# Reshaping a nanobody against a DUF4325 protein

The starting design is a nanobody (VHH) that sits across helices and neighboring loops of its target, a DUF4325 domain-containing protein from Bacillota.

Target sequence: MIIKIKDFAQGDTAVSYEEGRKCYDLMKEGLNRGEKIVLDFNDVKYVITAFLNPVIGDAILNYDKNIMNKIDINNASTDIIEKIKLVKEGALIKREDLDE

Starting design: QVQLVESGGGLVQPGGSLRLSCAASGFTFNNYFMNWVRQPPGKGLEWVSGISDDDNKTTYADSVEGRFTIIRDNDKKMVYLQMTSLKTEDTAVYYCAREPGPDGRLIADDVWVEGQGTQVTVSS

Folding the sequences together gives this model.
């Protein structure tokens, strides 16, 4: 499943938590079928962590810790990749509080 | 508690300049990326510019690149937006916004605008 982040952006920026939630709801359809997700950041110049929290953060919190093996990031700038790493690391820390 | 107080807006002619200020308090300012966003009349929020926590990296929307400069002063806990070559399309309420915290959680009201904003009007 390929998801164009531009479809959830305002112009060339992904700055809405609500659009991030919609993107995550779409990702769940593919993830629940065992599909690999490709997040395509083509034509997206900037994101904020509020957008990424549901897209990356909730995926890690609500699926297993290896869910990022099913999620590929394409065409993202260095800045976007750095923010994805920040959100991923934050979610993994919170997930440790969910151990048995 | 967290406060972001924007100021420096006003009425200016096309081609003019303004410098917006944002005073931050109630949080560890140096740990946050800071942004300017704007809301044009009758439209949603539009991202304008961002600056890293150590001020080494600035980013700009295409519509403002080359005309606007974001600056931060971590000692004074201030963010500035130096605007030049202003256009009527720059008319909006401008807000400064902190990036959500390192745990990736959104602020509870789902809106990254925390201040009242400052009105910029570019008109003849």

Numbering runs sequentially along each chain, without an antibody scheme, and residues belong to the binder unless marked as the target's. All structures and shifts in binding are computed, and none is confirmed by measurement.

Glu99 lies against target Ile48 and Thr49, hydrogen-bonds to the latter's backbone, and forms a salt bridge with target Lys83. Asn35, Trp47 and Thr59 gather around target Tyr46. Each variant is built on the running best, initially this design, and its changes carry forward only if predicted binding improves.

## The long CDR3 loop and its surroundings

Leu106 grazes target Asn53, and Trp112 rests on target Ile48. Would you estimate that Leu106Asn with Trp112Leu improves, impairs, or maintains binding?

Result: Binding is predicted to hold. The variant cannot be placed reliably on the target, so contacts do not explain this tolerance.

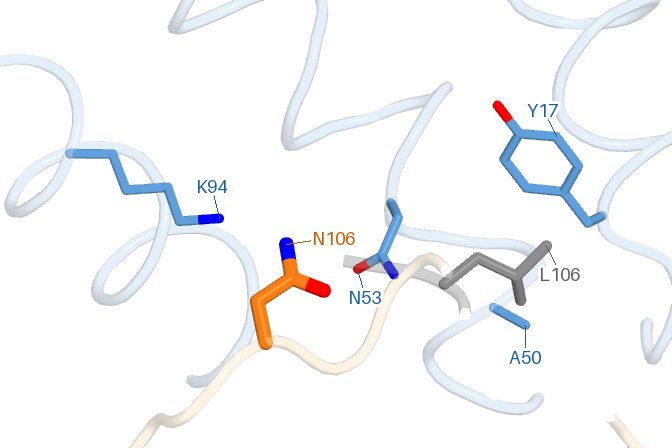
Leu106Asn is overlaid on the earlier pose near target Tyr17, Ala50, Asn53 and Lys94, with the old side chain gray, the new one orange and target residues blue. Throughout, dashed lines are the polar contacts of just the one model drawn; the description keeps to bonds found in a majority of the models.

Asp103 has no stable contact, while the Gly104 backbone hydrogen-bonds to target Asn53. Does the Asp103Gln, Gly104His variant bind less well than the running best?

Result: No, about as well, by prediction. The hydrogen bond disappears, but Gln103 brushes target Gly90 and Trp112 gains packing against target Ala50, which may offset the loss.

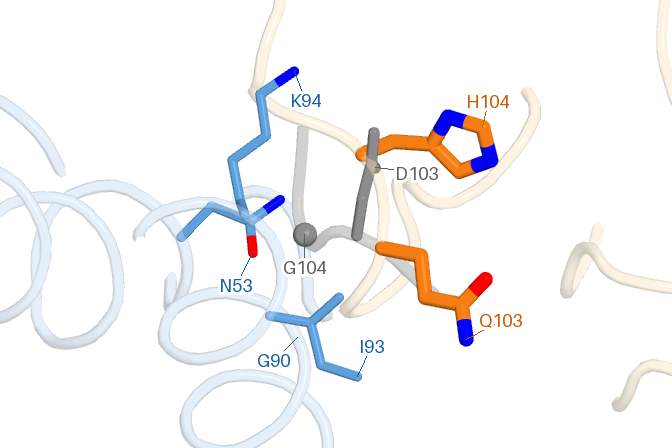
Asp103Gln and Gly104His appear with target Asn53, Gly90, Ile93 and Lys94.

Glu99 engages target Ile48, Thr49 and Lys83, Asp110 leans on target Tyr17, and Asp103 lacks a regular partner. Which label fits Glu99Gln, Asp103Tyr and Asp110Thr together: beneficial, detrimental, or neutral?

Result: Detrimental, as modelled, with no dependable pose. Glutamine is close to glutamate in size but uncharged, so a lost salt bridge is a plausible cause, though the other changes may contribute.

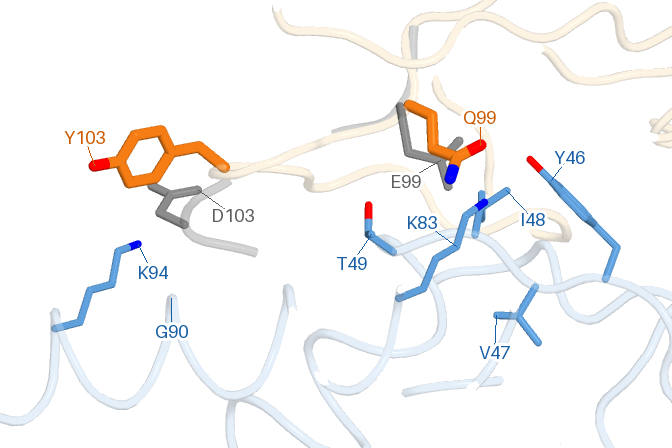
Glu99Gln and Asp103Tyr are overlaid on the earlier pose near target Ile48, Thr49, Lys83 and Gly90.

Asn35 hydrogen-bonds to target Tyr46, Pro100 skims target Thr49, and Asp110 meets target Tyr17. Do you expect Asn35Phe, Pro100Asn and Asp110Met to improve, impair, or maintain binding?

Result: They are predicted to impair it, and the pose is uncertain. Phenylalanine cannot reproduce asparagine's side-chain hydrogen bond, and removing proline may loosen the loop, but no single change can be blamed.

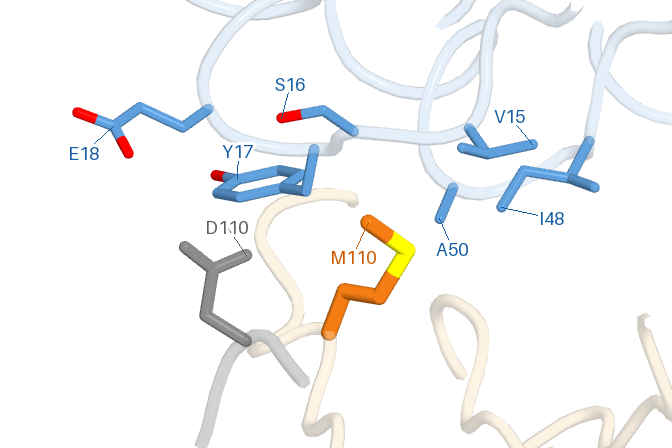
Asp110Met is shown with target Ser16, Tyr17, Glu18 and Ile48.

## CDR2 and the tip of CDR3

Neither Ser52 nor Asn56 touches the target consistently. Does the Ser52Met, Asn56Ser variant bind less well than the running best?

Result: No, it is predicted to bind better, and it becomes the running best. Met52 settles against target Tyr46, Asp79 and Lys83, while Ser56 remains unengaged. The nanobody also shifts, so the gain may reflect the new seating as much as methionine's own packing.

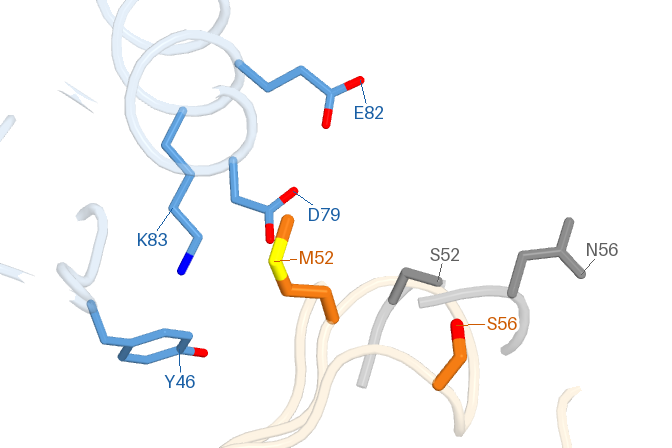
Ser52Met and Asn56Ser appear with target Tyr46, Asp79, Glu82 and Lys83.

In this new pose, Gly104 and Leu106 have no lasting contacts. Is Gly104Ser with Leu106Trp beneficial, detrimental, or neutral?

Result: Neutral, by prediction. Ser104 finds no partner, whereas Trp106 spreads across target Asn53, Leu61, Ala91 and Lys94. The contacts do not explain why this extra packing brings no clear gain.

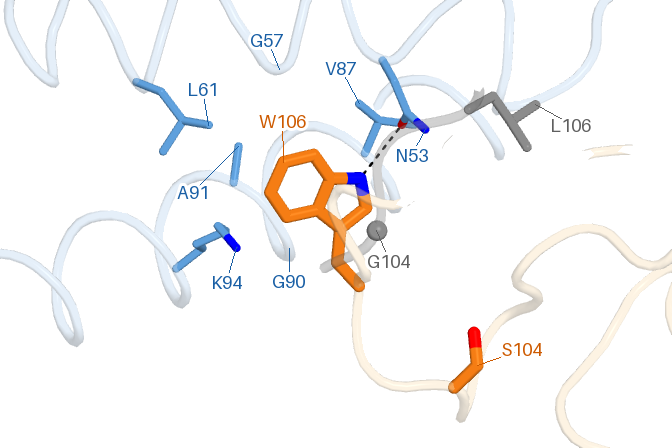
Leu106Trp and Gly104Ser are shown in the new pose with target Asn53, Leu61, Ala91 and Lys94.

## The center of the interface and nearby loops

Phe33 presses against target Lys83 and Leu86, and Glu99 links target Ile48, Thr49 and Lys83. Would you estimate that Phe33Met with Glu99Phe improves, impairs, or maintains binding?

Result: Predicted binding is greatly impaired, and no reliable pose emerges. A phenyl ring at 99 can supply neither the salt bridge nor the hydrogen bond, which probably matters, although losing the ring at 33 may also hurt.

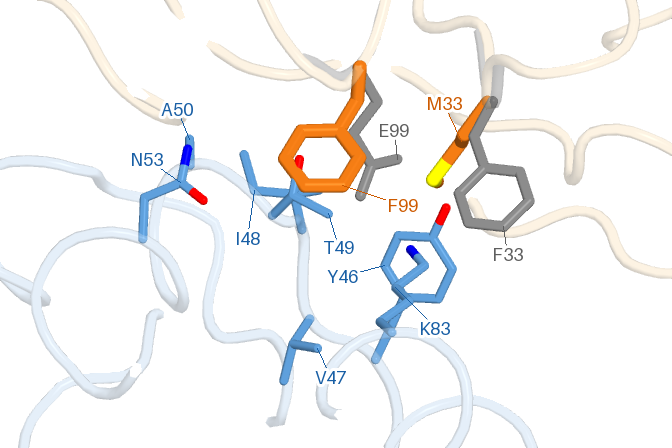
Glu99Phe and Phe33Met are overlaid on the earlier pose near target Tyr46, Ile48, Thr49 and Lys83.

Trp112 shares target Ile48 with Glu99, which also holds target Thr49 and Lys83. Does the Glu99Tyr, Trp112Met variant bind less well than the running best?

Result: Yes, far less well in the prediction, with its placement unresolved. An earlier variant tolerates losing Trp112, so suspicion falls mainly on position 99, where tyrosine's hydroxyl seems a poor substitute for a carboxylate.

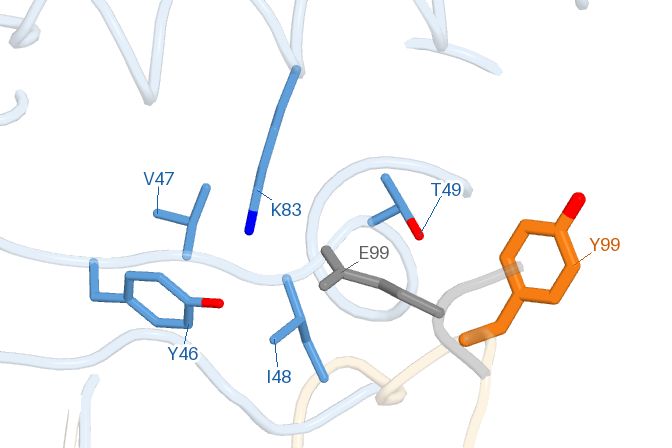
Glu99Tyr is overlaid on the earlier pose near target Tyr46, Ile48, Thr49 and Lys83.

Met52 contacts target Tyr46, Asp79 and Lys83, while Pro100 just reaches target Thr49. Which label fits Met52Asn with Pro100Leu: beneficial, detrimental, or neutral?

Result: Neutral, as computed. The pose moves, Asn52 makes no stable contact, and Leu100 lightly touches target Thr49, Asn53 and Leu86. Methionine's packing may be dispensable, or the rearrangement may compensate for it.

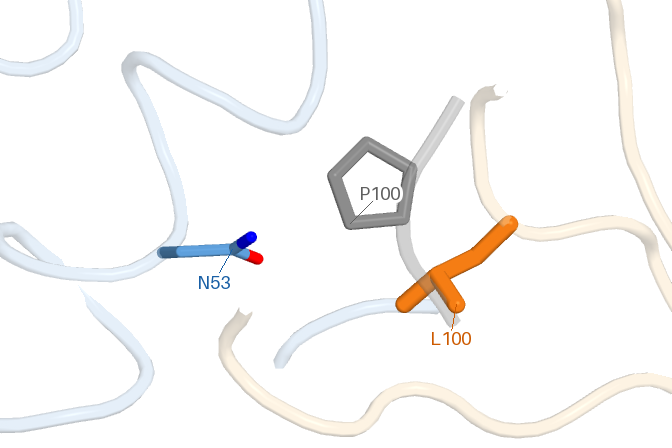
Pro100Leu is shown in the new pose with target Asn53.

Pro102 grazes target Leu86, and Asp103 is unengaged. Do you expect Pro102Leu with Asp103Ser to improve, impair, or maintain binding?

Result: Modelled binding is maintained. Leu102 makes the same glancing contact and Ser103 adds none, suggesting that these side chains contribute little in this pose.

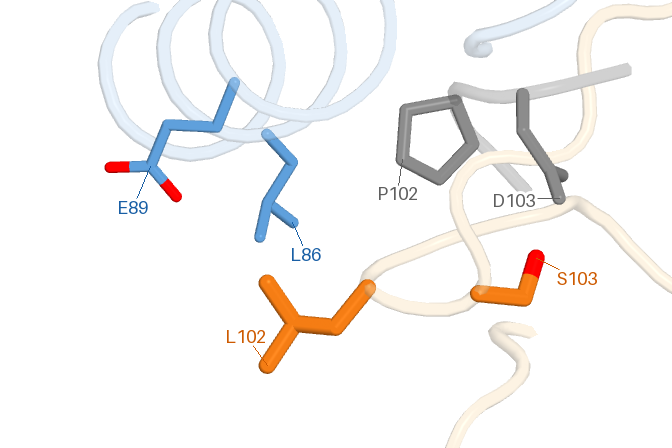
Pro102Leu and Asp103Ser are shown in the new pose with target Leu86 and Glu89.

Pro100 brushes target Thr49, next to Glu99's contacts with target Ile48, Thr49 and Lys83. Does the Glu99Tyr, Pro100Val variant bind less well than the running best?

Result: Yes, predicted binding is much weaker, and the pose is unsettled. Since a variant carrying Leu100 holds its ground, replacing glutamate with a bulky, uncharged ring is the likelier cause.

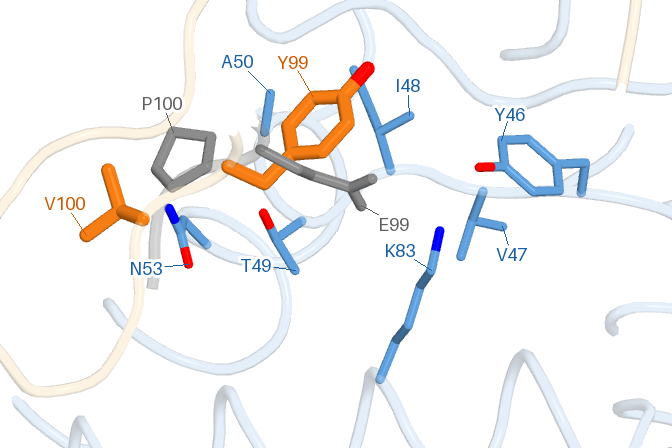
Glu99Tyr and Pro100Val are overlaid on the earlier pose near target Ile48, Thr49, Asn53 and Lys83.

Phe33 rests on target Lys83 and Leu86, while Arg105 has no steady partner in the running best. Is Phe33Trp with Arg105Ser beneficial, detrimental, or neutral?

Result: Detrimental, by prediction. Tryptophan may be too large for the space against the helix, but without a trustworthy pose or separate changes, that remains an inference.

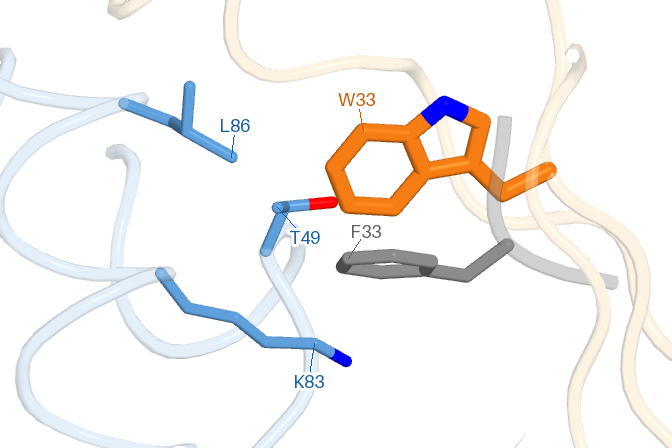
Phe33Trp appears with target Thr49, Lys83 and Leu86.

## The rim around target Lys45, Asp79 and Glu82

Lys57 forms a salt bridge with target Asp79, and Asn31 makes no regular contact. Would you estimate that Asn31Asp with Lys57Ser improves, impairs, or maintains binding?

Result: Binding is predicted to stay about level. Ser57 only skims target Asp79, Asp31 stays free, and Arg105 approaches the similarly charged target Lys94. The bridge seems to be worth little, as is common where water competes for the charges.

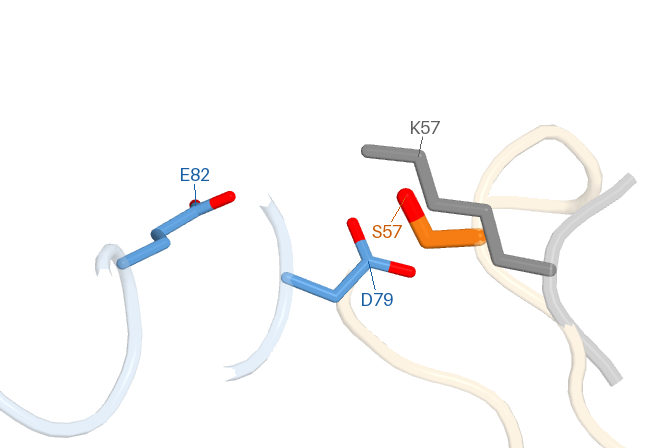
Lys57Ser appears with target Asp79 and Glu82.

Thr59 lies against target Tyr46, and Asp103 still lacks a partner. Does the Thr59Val, Asp103Glu variant bind less well than the running best?

Result: No, about equally well, as modelled. Val59 contacts target Lys45 and Tyr46, the Tyr60 backbone hydrogen-bonds to that lysine, and Glu103 grazes target Gly90. Met52 loses its packing against target Lys83, so gains and losses may cancel.

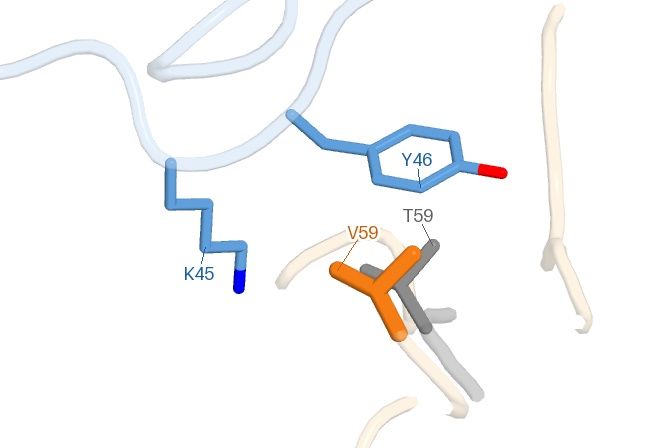
Thr59Val is shown with target Lys45 and Tyr46.

Neither Asp53 nor Val111 keeps contact with the target. Which label fits Asp53Arg with Val111Phe: beneficial, detrimental, or neutral?

Result: Beneficial in the prediction, so both join Met52 and Ser56 in the running best. Arg53 forms a salt bridge with target Glu82, Lys57 gains a hydrogen bond to the backbone of target Lys45, and Phe111 has no stable contact. Swapping a negative charge for a positive one near an acidic patch probably helps, though the two changes are not tested apart.

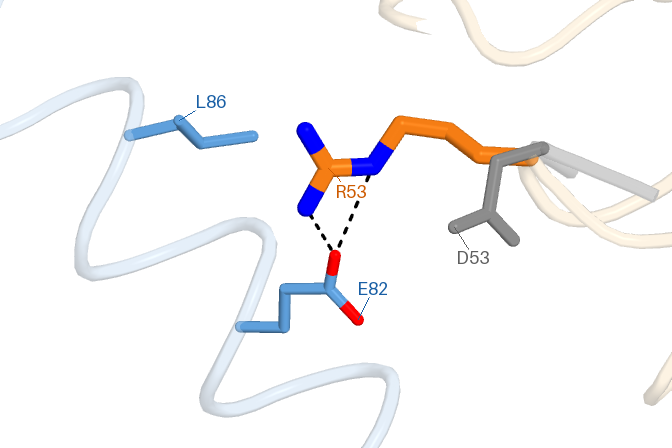
Asp53Arg appears with target Glu82 and Leu86.

Lys57 now bonds to the backbone of target Lys45 while packing and pairing charges with target Asp79. Gly101 and Asp109 are unengaged. Do you expect Lys57Ser, Gly101Arg and Asp109Val to improve, impair, or maintain binding?

Result: Predicted binding improves greatly, and all three are kept. Ser57 hydrogen-bonds to target Asp79, Arg101 brushes target Leu86, and Val109 skims target Tyr17 and Ala50. Elsewhere, Met52 gains packing against target Glu82, as does Pro102 against target Val87, and Asp62 forms a salt bridge with target Lys45. Lys57Ser also occurs in a neutral variant, so the gain may come from a better overall fit of this combination.

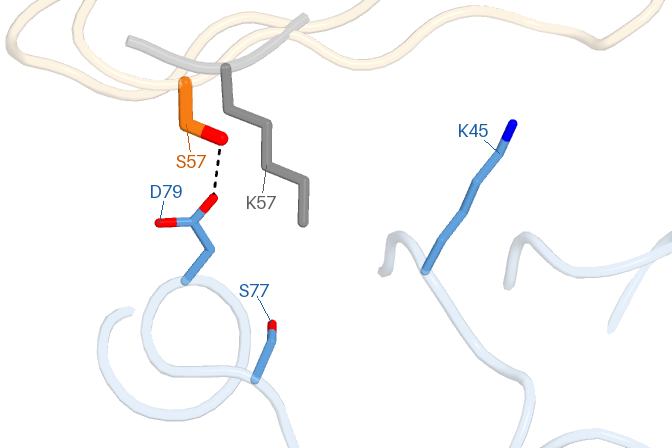
Lys57Ser is shown with target Lys45, Ser77 and Asp79.

## The whole interface

This last variant is the overall best, with far better predicted binding than the start and a confidently modelled interface. It carries Ser52Met, Asp53Arg, Asn56Ser, Lys57Ser, Gly101Arg, Asp109Val and Val111Phe.

Final design: QVQLVESGGGLVQPGGSLRLSCAASGFTFNNYFMNWVRQPPGKGLEWVSGIMRDDSSTTYADSVEGRFTIIRDNDKKMVYLQMTSLKTEDTAVYYCAREPRPDGRLIAVDFWVEGQGTQVTVSS

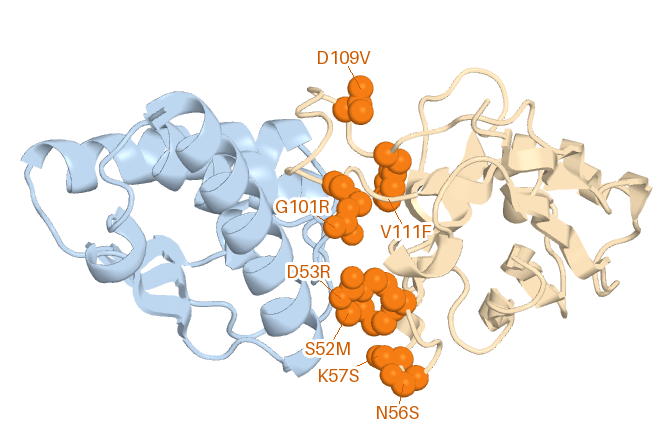
The final complex shows the target in pale blue and the binder in pale orange, with side chains that differ from the start as orange spheres.

Above all, the predictions favor glutamate at 99. In the final design it hydrogen-bonds to target Tyr46 and the target Thr49 backbone, lies against target Ile48, and pairs with target Lys83. Around it, they favor keeping phenylalanine at 33 against the target's helix, a small hydrogen-bonding side chain at 35, and threonine or valine at 59 beside target Tyr46. Trp47 also covers that tyrosine, though it is never varied.

Facing the target's acidic Asp79 and Glu82, the favored combination is a flexible packing residue at 52, a positive charge at 53 and a small hydrogen-bond donor at 57. Asp62 and Glu65 supply negative charges for target Lys45. CDR3 adds nonpolar packing, with Pro102 on target Leu86 and Val87 and Phe111 now on target Ile48, while Asp110 bonds to the backbone of target Tyr17.

The predictions argue against uncharged residues at 99, especially aromatic ones, and more tentatively against extra bulk at 33 or 35, always with the caution that these changes come in combinations. The changes tried at 102 to 106 bring no predicted gain, even where they add packing, so the favored approach is to preserve the polar center and refine charge and fit around it.